# A minibinder against bacterial 8-oxo-dGTP diphosphatase

The target is a bacterial 8-oxo-dGTP diphosphatase.

Target sequence: MAELWDLYNRERKKIGRLHERGTPIPQGLYHLVVSIWIVNSQGQYLMSQRHPSKPYPEYWECTGGSVVAGESSLQGAVREVKEELNLSLDTRTSQLIYQTRRDDSQDFYDIWRFKSDAPVTSLKLQSSEVIAAKWMDQAMIYELQRKEKLHLLIDYLDVVFD

Starting binder sequence: VTESVRERIDRQTDIKFGVIRDGVAAGATSAEVLAELKRRAPDMTDLQYRRAVALFRVVRPYGLKPGERA

A model of the two together, with the target as the first chain:
């Protein structure tokens, strides 16, 4: 069963064309990717460790993934967190904190922040994707960055922690 | 009146990915990529340069999003 994406032009307008994941995106077109930063009442962020079989193996990151055809950015964000962690987010806490277009990876990139106090023990990790999850404060996340354990594409912590 | 945090991150990220892409295409060394990063984005920290060079080393054999290509 193939995962399908909407394609967008440079101005982020859907062009009415479905794209199958795993095939090259035509030049000048983009899909949509989300990253989801979840903060608890103690100011800690929910970090997850990538499965060794994935690209960027064993790096720590937030939840993220591609928005599928027919979804809004918000719908894709909620679905990815549900799939990877079995965590149901309250969309009333959602905040879009950063948007950009990444020409070299051919995607629009939305960074969301949500609030949740779910304990790690209540999570159900998608074992093919995630091998660990942990609530981390800002100092711990900067330490991951310093030790080269933070996903190499996370280059925007200043925006997240703002 | 100055560049916002978001504007800085956008600019630095754009330069970083462009330098890495061009470096891969040209068969550049890590030292050459680092020099070009410093030339085009002199306001990056030493940690940012180090992470960008680490990214270059990953991207060179596997691409920027290796799981996204057939």
């Amino acid at each position: 069963m193939a995962e399908l994406w909407d394609l967008y032009n440079r101005e982020r307008k859907k062009i009415g064309r479905l794209h199958e994941r795993g095939t090259p995106i035509p030049q000048g077109l983009y899909h949509l990717v989300v990253s989801i930063w979840i903060v608890n009442s103690q100011g800690q962020y929910l970090m997850s460790q990538r499965h060794p079989s994935k690209p960027y193996p064993e790096y720590w990151e937030c939840t993220g993934g591609s928005v599928v055809a027919g979804e809004s950015s918000l719908q894709g964000a909620v679905r990815e967190v549900k799939e990877e962690l079995n965590l149901s987010l309250d969309t009333r806490t959602s905040q879009l904190i950063y948007q950009t277009r990444r020409d070299d990876s051919q995607d629009f990139y939305d960074i969301w922040r949500f609030k949740s106090d779910a304990p790690v023990t209540s999570l159900k990790l998608q074992s093919s994707e995630v091998i660990a999850a942990k609530w981390m404060d800002q100092a711990m996340i900067y330490e991951l960055q310093r030790k080269e354990k933070l996903h190499l594409l996370i280059d925007y912590l200043d925006v997240v922690f703002d | 009146v100055t560049e916002s945090v978001r504007e800085r991150i956008d600019r630095q990220t754009d330069i970083k990915f462009g330098v890495i892409r061009d470096g891969v295409a040209a068969g550049a060394t890590s030292a050459e990529v680092l020099a070009e990063l410093k030339r085009r984005a002199p306001d990056m920290t030493d940690l940012q340069y180090r992470r960008a060079v680490a990214l270059f080393r990953v991207v060179r054999p596997y691409g920027l999003k290796p799981g996204e290509r057939a």

Every structure and every change in binding described here is a prediction, and none has been measured.

## The faces of helices 1 and 3

The first mutant combines I9M, K16W and F17R in the binder's helix 1, and its predicted affinity is far lower than that of the starting design. Originally, binder I9 rests against target Y156 and V159, K16 forms a salt bridge with target D155, and F17 lies on target D104 and L153. The mutant cannot be placed reliably on the target. Removing a charge pair and putting arginine beside a leucine are both plausible costs, but their effects cannot be separated. The starting sequence remains the working design.

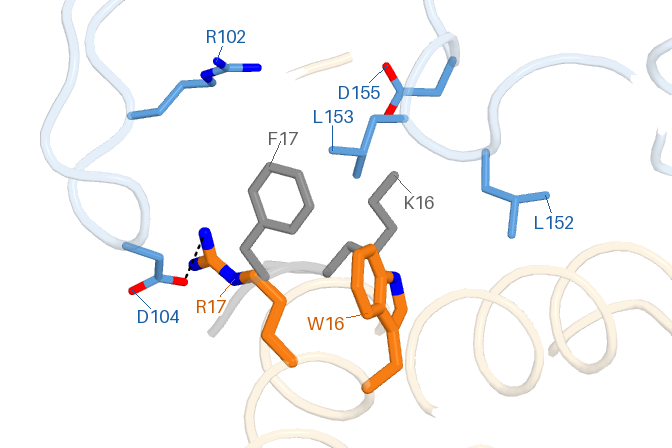
K16W and F17R near target R102, D104, L152, L153 and D155, with old side chains in gray, new ones in orange and target residues in blue. Only one of the repeated predictions is pictured each time, with dashes for its possible hydrogen bonds; the discussion ignores those that don't recur across predictions.

L47Y, in helix 3, is predicted to destabilize the complex severely. The binder's leucine sits against target Q145 and R146, whereas with tyrosine no dependable bound arrangement emerges. A longer, rigid ring may not fit where the aliphatic side chain does, and leucine stays.

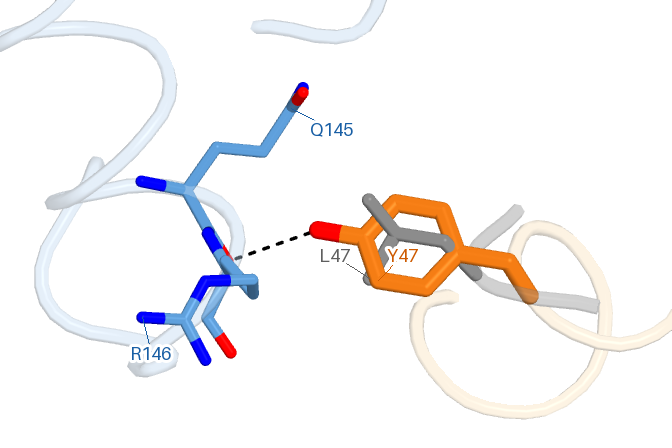
L47Y beside target Q145 and R146.

Relative to the working design, V1M leaves the modelled association essentially unaltered. Neither valine nor methionine at the binder's N-terminus makes lasting contact with the target, so the exchange presumably has little to act on. It is not carried forward.

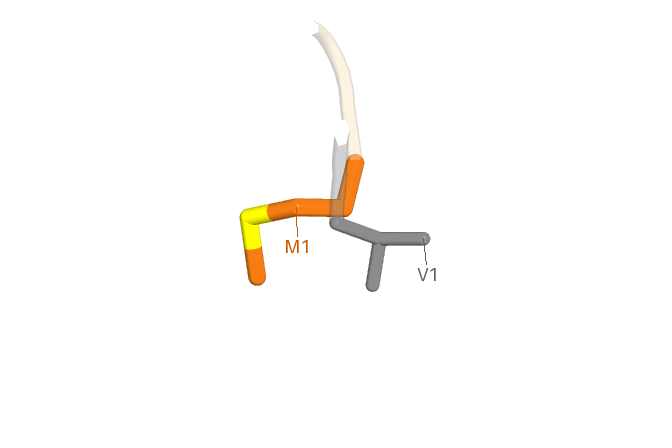
V1M, with no target residue close enough to be drawn.

The computed outcome of R8E, in helix 1, is a large loss of binding. Binder R8 forms a salt bridge with target D158, and the mutant has no well-defined position on the target. Reversing the charge probably turns an attraction into repulsion between carboxylates. Arginine is retained.

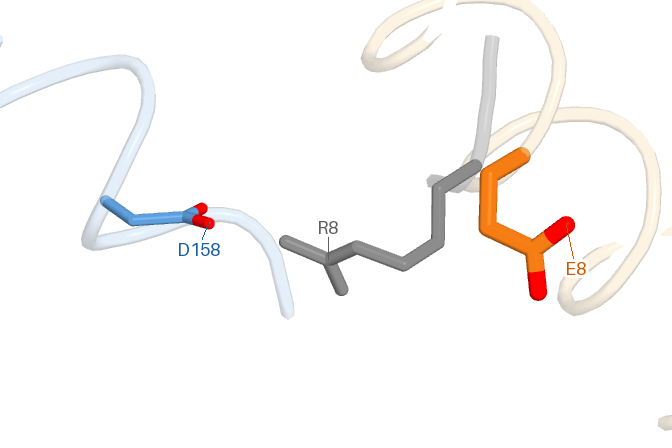
R8E beside target D158.

Introduce R51I in helix 3 with L64R in the C-terminal loop, and predicted binding declines steeply. Binder R51 lies against target Q145 and L152, pairs with E148, and hydrogen-bonds to the backbone of L150, H151 and I154. Isoleucine preserves the packing, but its hydrocarbon side chain can make none of those polar interactions.

Binder L64 touches target D104 and S105 and hydrogen-bonds through its backbone to target Y56, while R64 finds no steady partner. The binder shifts, and its K65 and P66 lose their contacts with target D107 and P55, respectively. The missing polar network of R51 is a likely cause, although the loop may contribute too. Both mutations are dropped.

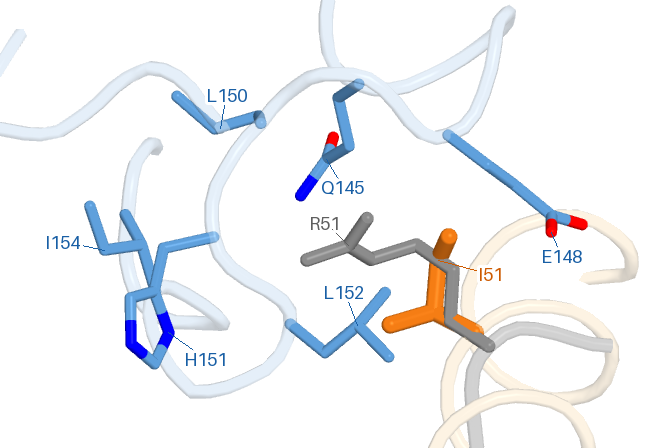
R51I among target Q145, E148, L150, H151, L152 and I154.

With R8Y in helix 1, L47Y in helix 3 and E68Q in the C-terminal loop, the binder is expected to hold the target far more loosely. These mutations remove the charges that pair binder R8 with target D158 and binder E68 with target R21, and replace the leucine beside target Q145 and R146. No trustworthy model of the complex results. Since L47Y alone is enough for a large predicted loss, little can be concluded about its companions. The working design stands.

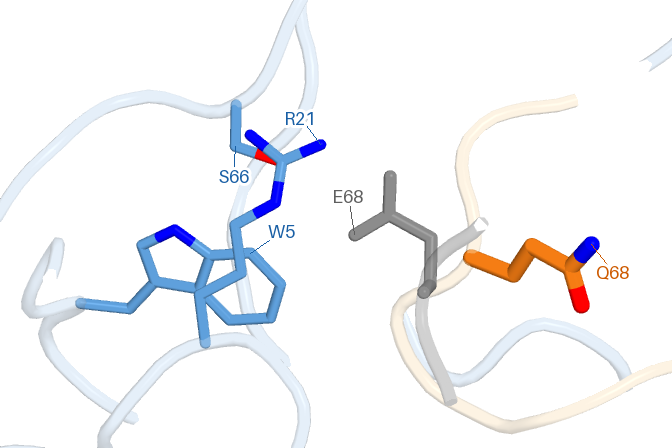
E68Q near target W5, R21 and S66, with the mutant overlaid on the earlier design's bound position.

The T13D mutant, altered in helix 1, has a far lower computed affinity than the working design. Binder T13 hydrogen-bonds to target D155, and the aspartate version finds no convincing placement. A hydroxyl can donate a hydrogen bond to a carboxylate, whereas an ionized aspartate cannot and would probably repel it. As with R8E, the inference is that this acidic stretch of the target disfavors an acid opposite it. Threonine stays.

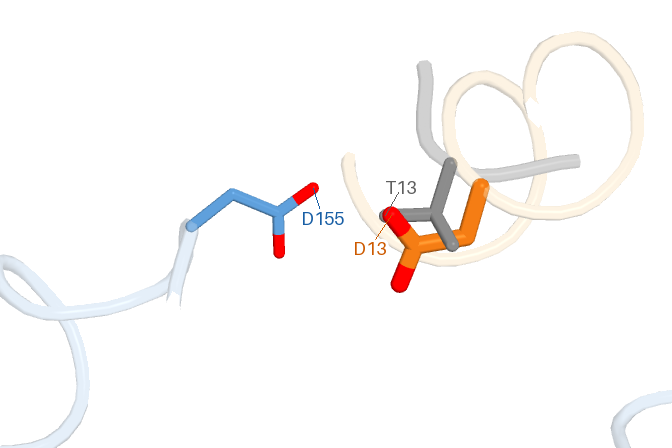
T13D beside target D155.

## The target's strands and neighboring loops

D10T, in helix 1, is predicted to stabilize the complex. Binder D10 leans on target Y98 and hydrogen-bonds to both Y98 and T100, which are strand residues. Threonine keeps only the hydrogen bond to Y98. Elsewhere, binder R6 gains a salt bridge with target D162, and binder L64 loses its backbone bond to target Y56.

The local contacts do not explain the improvement. One possibility is that a neutral hydroxyl costs less to withdraw from water than a carboxylate does, and another is that helix 1 benefits from carrying less negative charge. D10T enters the working design.

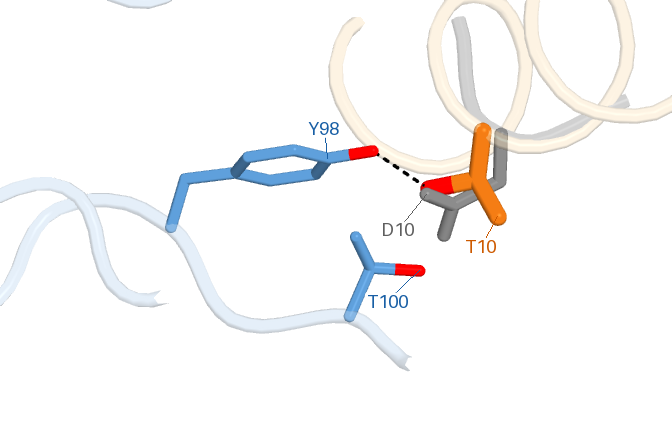
D10T beside target Y98 and T100.

Relative to this new working design, R51E in helix 3 with G67A in the C-terminal loop greatly weakens the predicted association. Binder G67 only grazes target H31 and V33, while R51 engages target E148 and the backbone of the adjoining loop. The mutant's placement is too uncertain to yield contacts. Glutamate would offer that backbone no side-chain donor and would face a like charge, which makes R51E the likelier cause, though it is not tested alone. Neither mutation is kept.

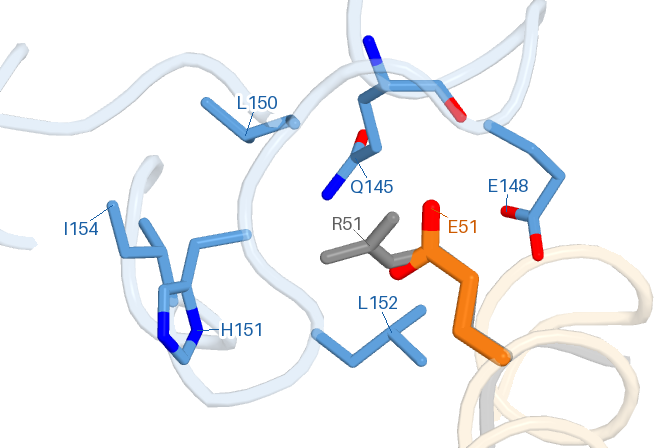
R51E overlaid on the earlier design's bound position, among target Q145, E148, L150, H151, L152 and I154.

The modelled outcome of R8E, V58E and G67K together is a large loss of binding. Besides reversing the charge opposite target D158, this mutant puts an acid where V58 of binder helix 3 meets target Y56, and a long side chain where the loop glycine skims the target. It settles into no reliable binding mode. R8E could account for the result by itself, so the other mutations cannot be judged. All are discarded.

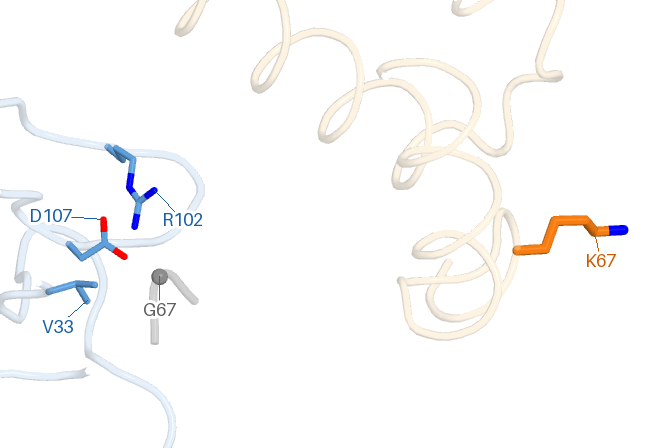
G67K overlaid on the earlier design's bound position, near target V33, R102 and D107.

## The rim and the loop around target D104

Introduce D14S in helix 1 with Y62Q in helix 3, and predicted binding improves. Binder D14 only brushes target R101 and D104, and serine remains in faint contact with D104. Binder Y62 has no steady partner, and glutamine just reaches target P55.

The larger changes occur elsewhere as the binder repositions. Its F17 now meets target R102, its G18 backbone hydrogen-bonds to target D104, and its K65 hydrogen-bonds to target Q106. Meanwhile the salt bridges from binder R51 to target E148 and from binder E68 to target R21 disappear. Removing an acid near D104 may let helix 1 settle against that loop, but neither mutation can be credited alone. Both join the working design.

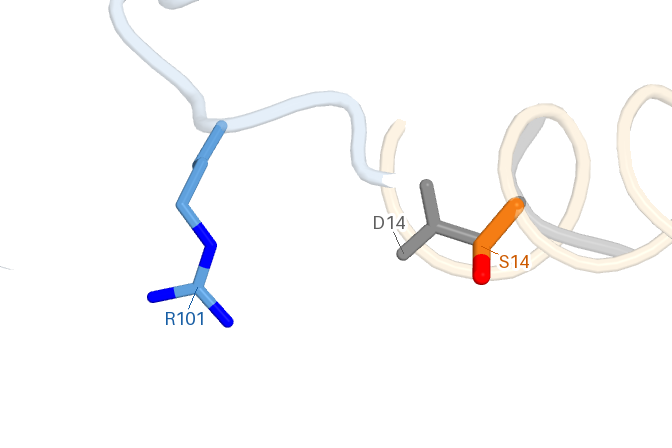
D14S beside target R101.

With V5K near the start of helix 1, the binder is expected to bind about as before. Valine rests on target D158, whereas lysine forms a salt bridge with target D162, and binder I9 gains contact with target Y98. A charge pair at the rim may do no more than repay the lost packing. The working design keeps valine.

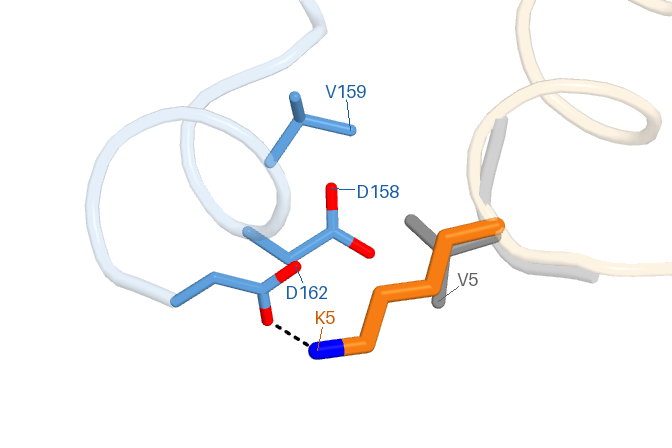
V5K near target D158, V159 and D162.

The F17N mutant, changed farther along helix 1, has a lower predicted affinity than the working design. The binder's phenyl ring spans target R102, D104 and L153, while asparagine reaches only D104. Binder G18 also loses its backbone bond to D104, and binder K65 and P66 lose packing against the same target loop, although binder R69 gains a hydrogen bond to target S35. A small amide seems unable to replace the ring's broad nonpolar surface, and phenylalanine stays.

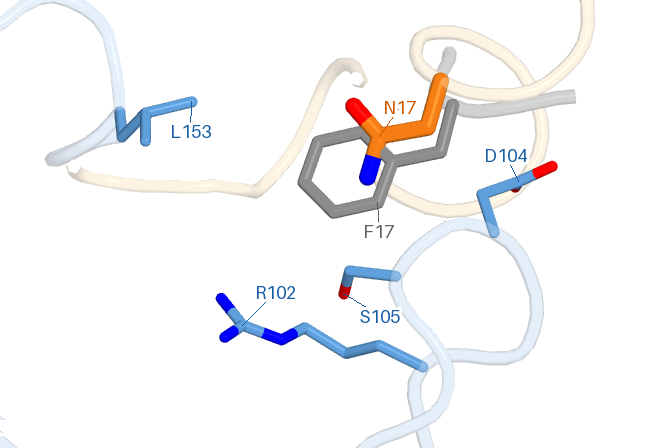
F17N among target R102, D104, S105 and L153.

## The helix ends and the patch around target Y56

The combination of R6P in helix 1 with P61K and Q62Y in helix 3 is computed to stabilize the complex. Binder R6 touches target Y98 and V159, bonds to the backbone of I97 and pairs with D162, while proline retains only the contact with Y98. Binder position 61 has no steady target contact in either form. The restored Y62 now lies against target P55, and binder L64 gains packing on target Y56.

Proline is often tolerated near the start of a helix and disruptive later in one, so replacing P61 may steady helix 3 while P6 costs little. That remains an inference, because the mutations arrive together. All three are carried forward.

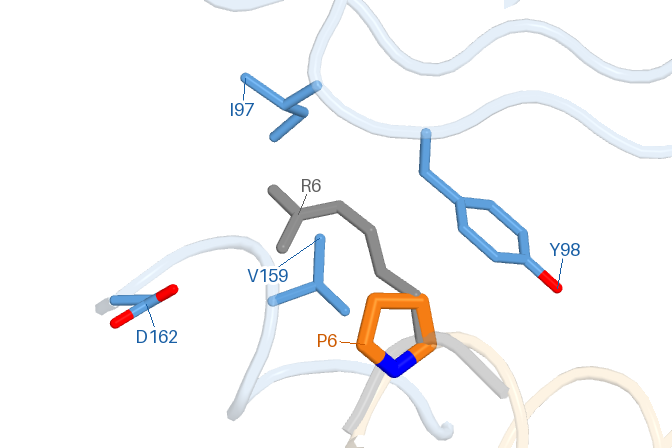
R6P near target I97, Y98, V159 and D162.

Relative to the updated working design, Y62Q in helix 3 with P66V in the C-terminal loop does not appreciably alter the predicted association. Glutamine trades the tyrosine's packing on target P55 for glancing contact with P55, Y56 and P57, and valine touches target D104 as proline does. Binder V58 and L64 gain packing on target L152 and P55, while binder G67 and A70 lose backbone hydrogen bonds to target S105 and R50. These changes may offset one another, and tyrosine at position 62 does not appear essential. The working design is unchanged.

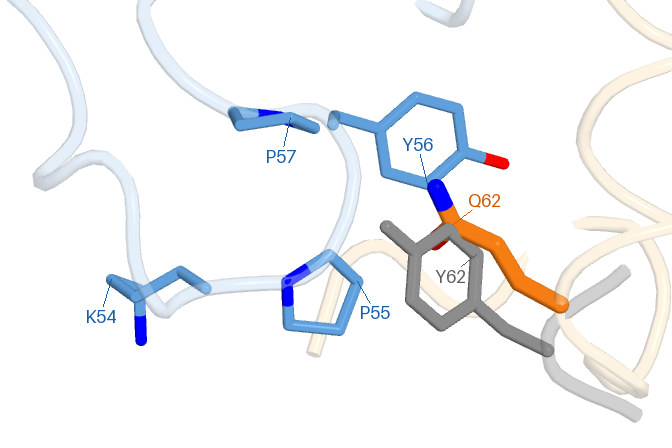
Y62Q beside target K54, P55, Y56 and P57.

With I9V and R21M in helix 1 and L55Q in helix 3, the binder is predicted to hold the target more loosely. Valine preserves the contacts of binder I9 with target Y156 and V159. Methionine still touches target D104 but cannot form the arginine's salt bridge. Binder L55 nestles among target Y56, L152 and L153, whereas glutamine hydrogen-bonds to Y56 and packs only against L152.

The binder shifts, gaining some packing elsewhere but losing the contacts of its F17 with target R102, G18 with target D104 and Y62 with target P55. The missing charge pair and a polar group in a hydrophobic patch are both plausible causes. None of these mutations is adopted.

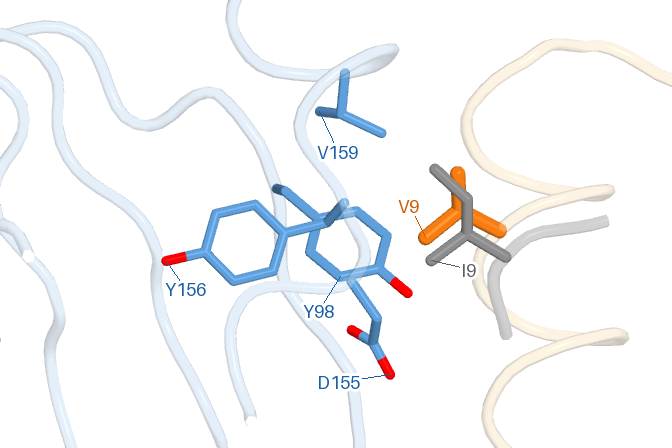
I9V among target Y98, D155, Y156 and V159.

## The whole interface

The best design overall carries R6P, D10T, D14S and P61K, with position 62 back at its original tyrosine. It is predicted to bind far better than the starting design, and its interface is modelled with confidence.

Final binder sequence: VTESVPERITRQTSIKFGVIRDGVAAGATSAEVLAELKRRAPDMTDLQYRRAVALFRVVRKYGLKPGERA

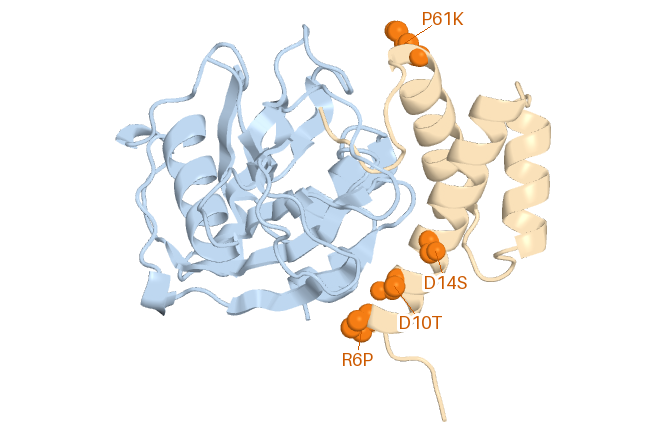
The final complex, with the target in pale blue, the binder in pale orange and the side chains that differ from the start as orange spheres.

On helix 1, the predictions favor positive charges and hydrogen-bond donors opposite the target's aspartates: binder R8 for D158, T13 and K16 for D155, and R21 for D104. They prefer threonine to aspartate at binder position 10 and an aromatic ring to a small amide at 17. An aliphatic residue at 9 and serine at 14 also fit, though these are tested only alongside other mutations.

On helix 3, the predictions favor arginine at 51, whose bonds to the target backbone persist even after its salt bridge is gone. Around it they favor aliphatic side chains, with binder L47 against target Q145, and binder A54, L55 and V58 covering the patch formed by target Y56, L152 and L153. The binder's C-terminal loop adds backbone hydrogen bonds and a salt bridge from R69 to target E61.

The clearest things to avoid, by these predictions, are acids at binder positions 8 and 13, tyrosine at 47 and asparagine at 17. Combined mutants also argue, less directly, against giving up the binder's R21 or R51 or making position 55 polar.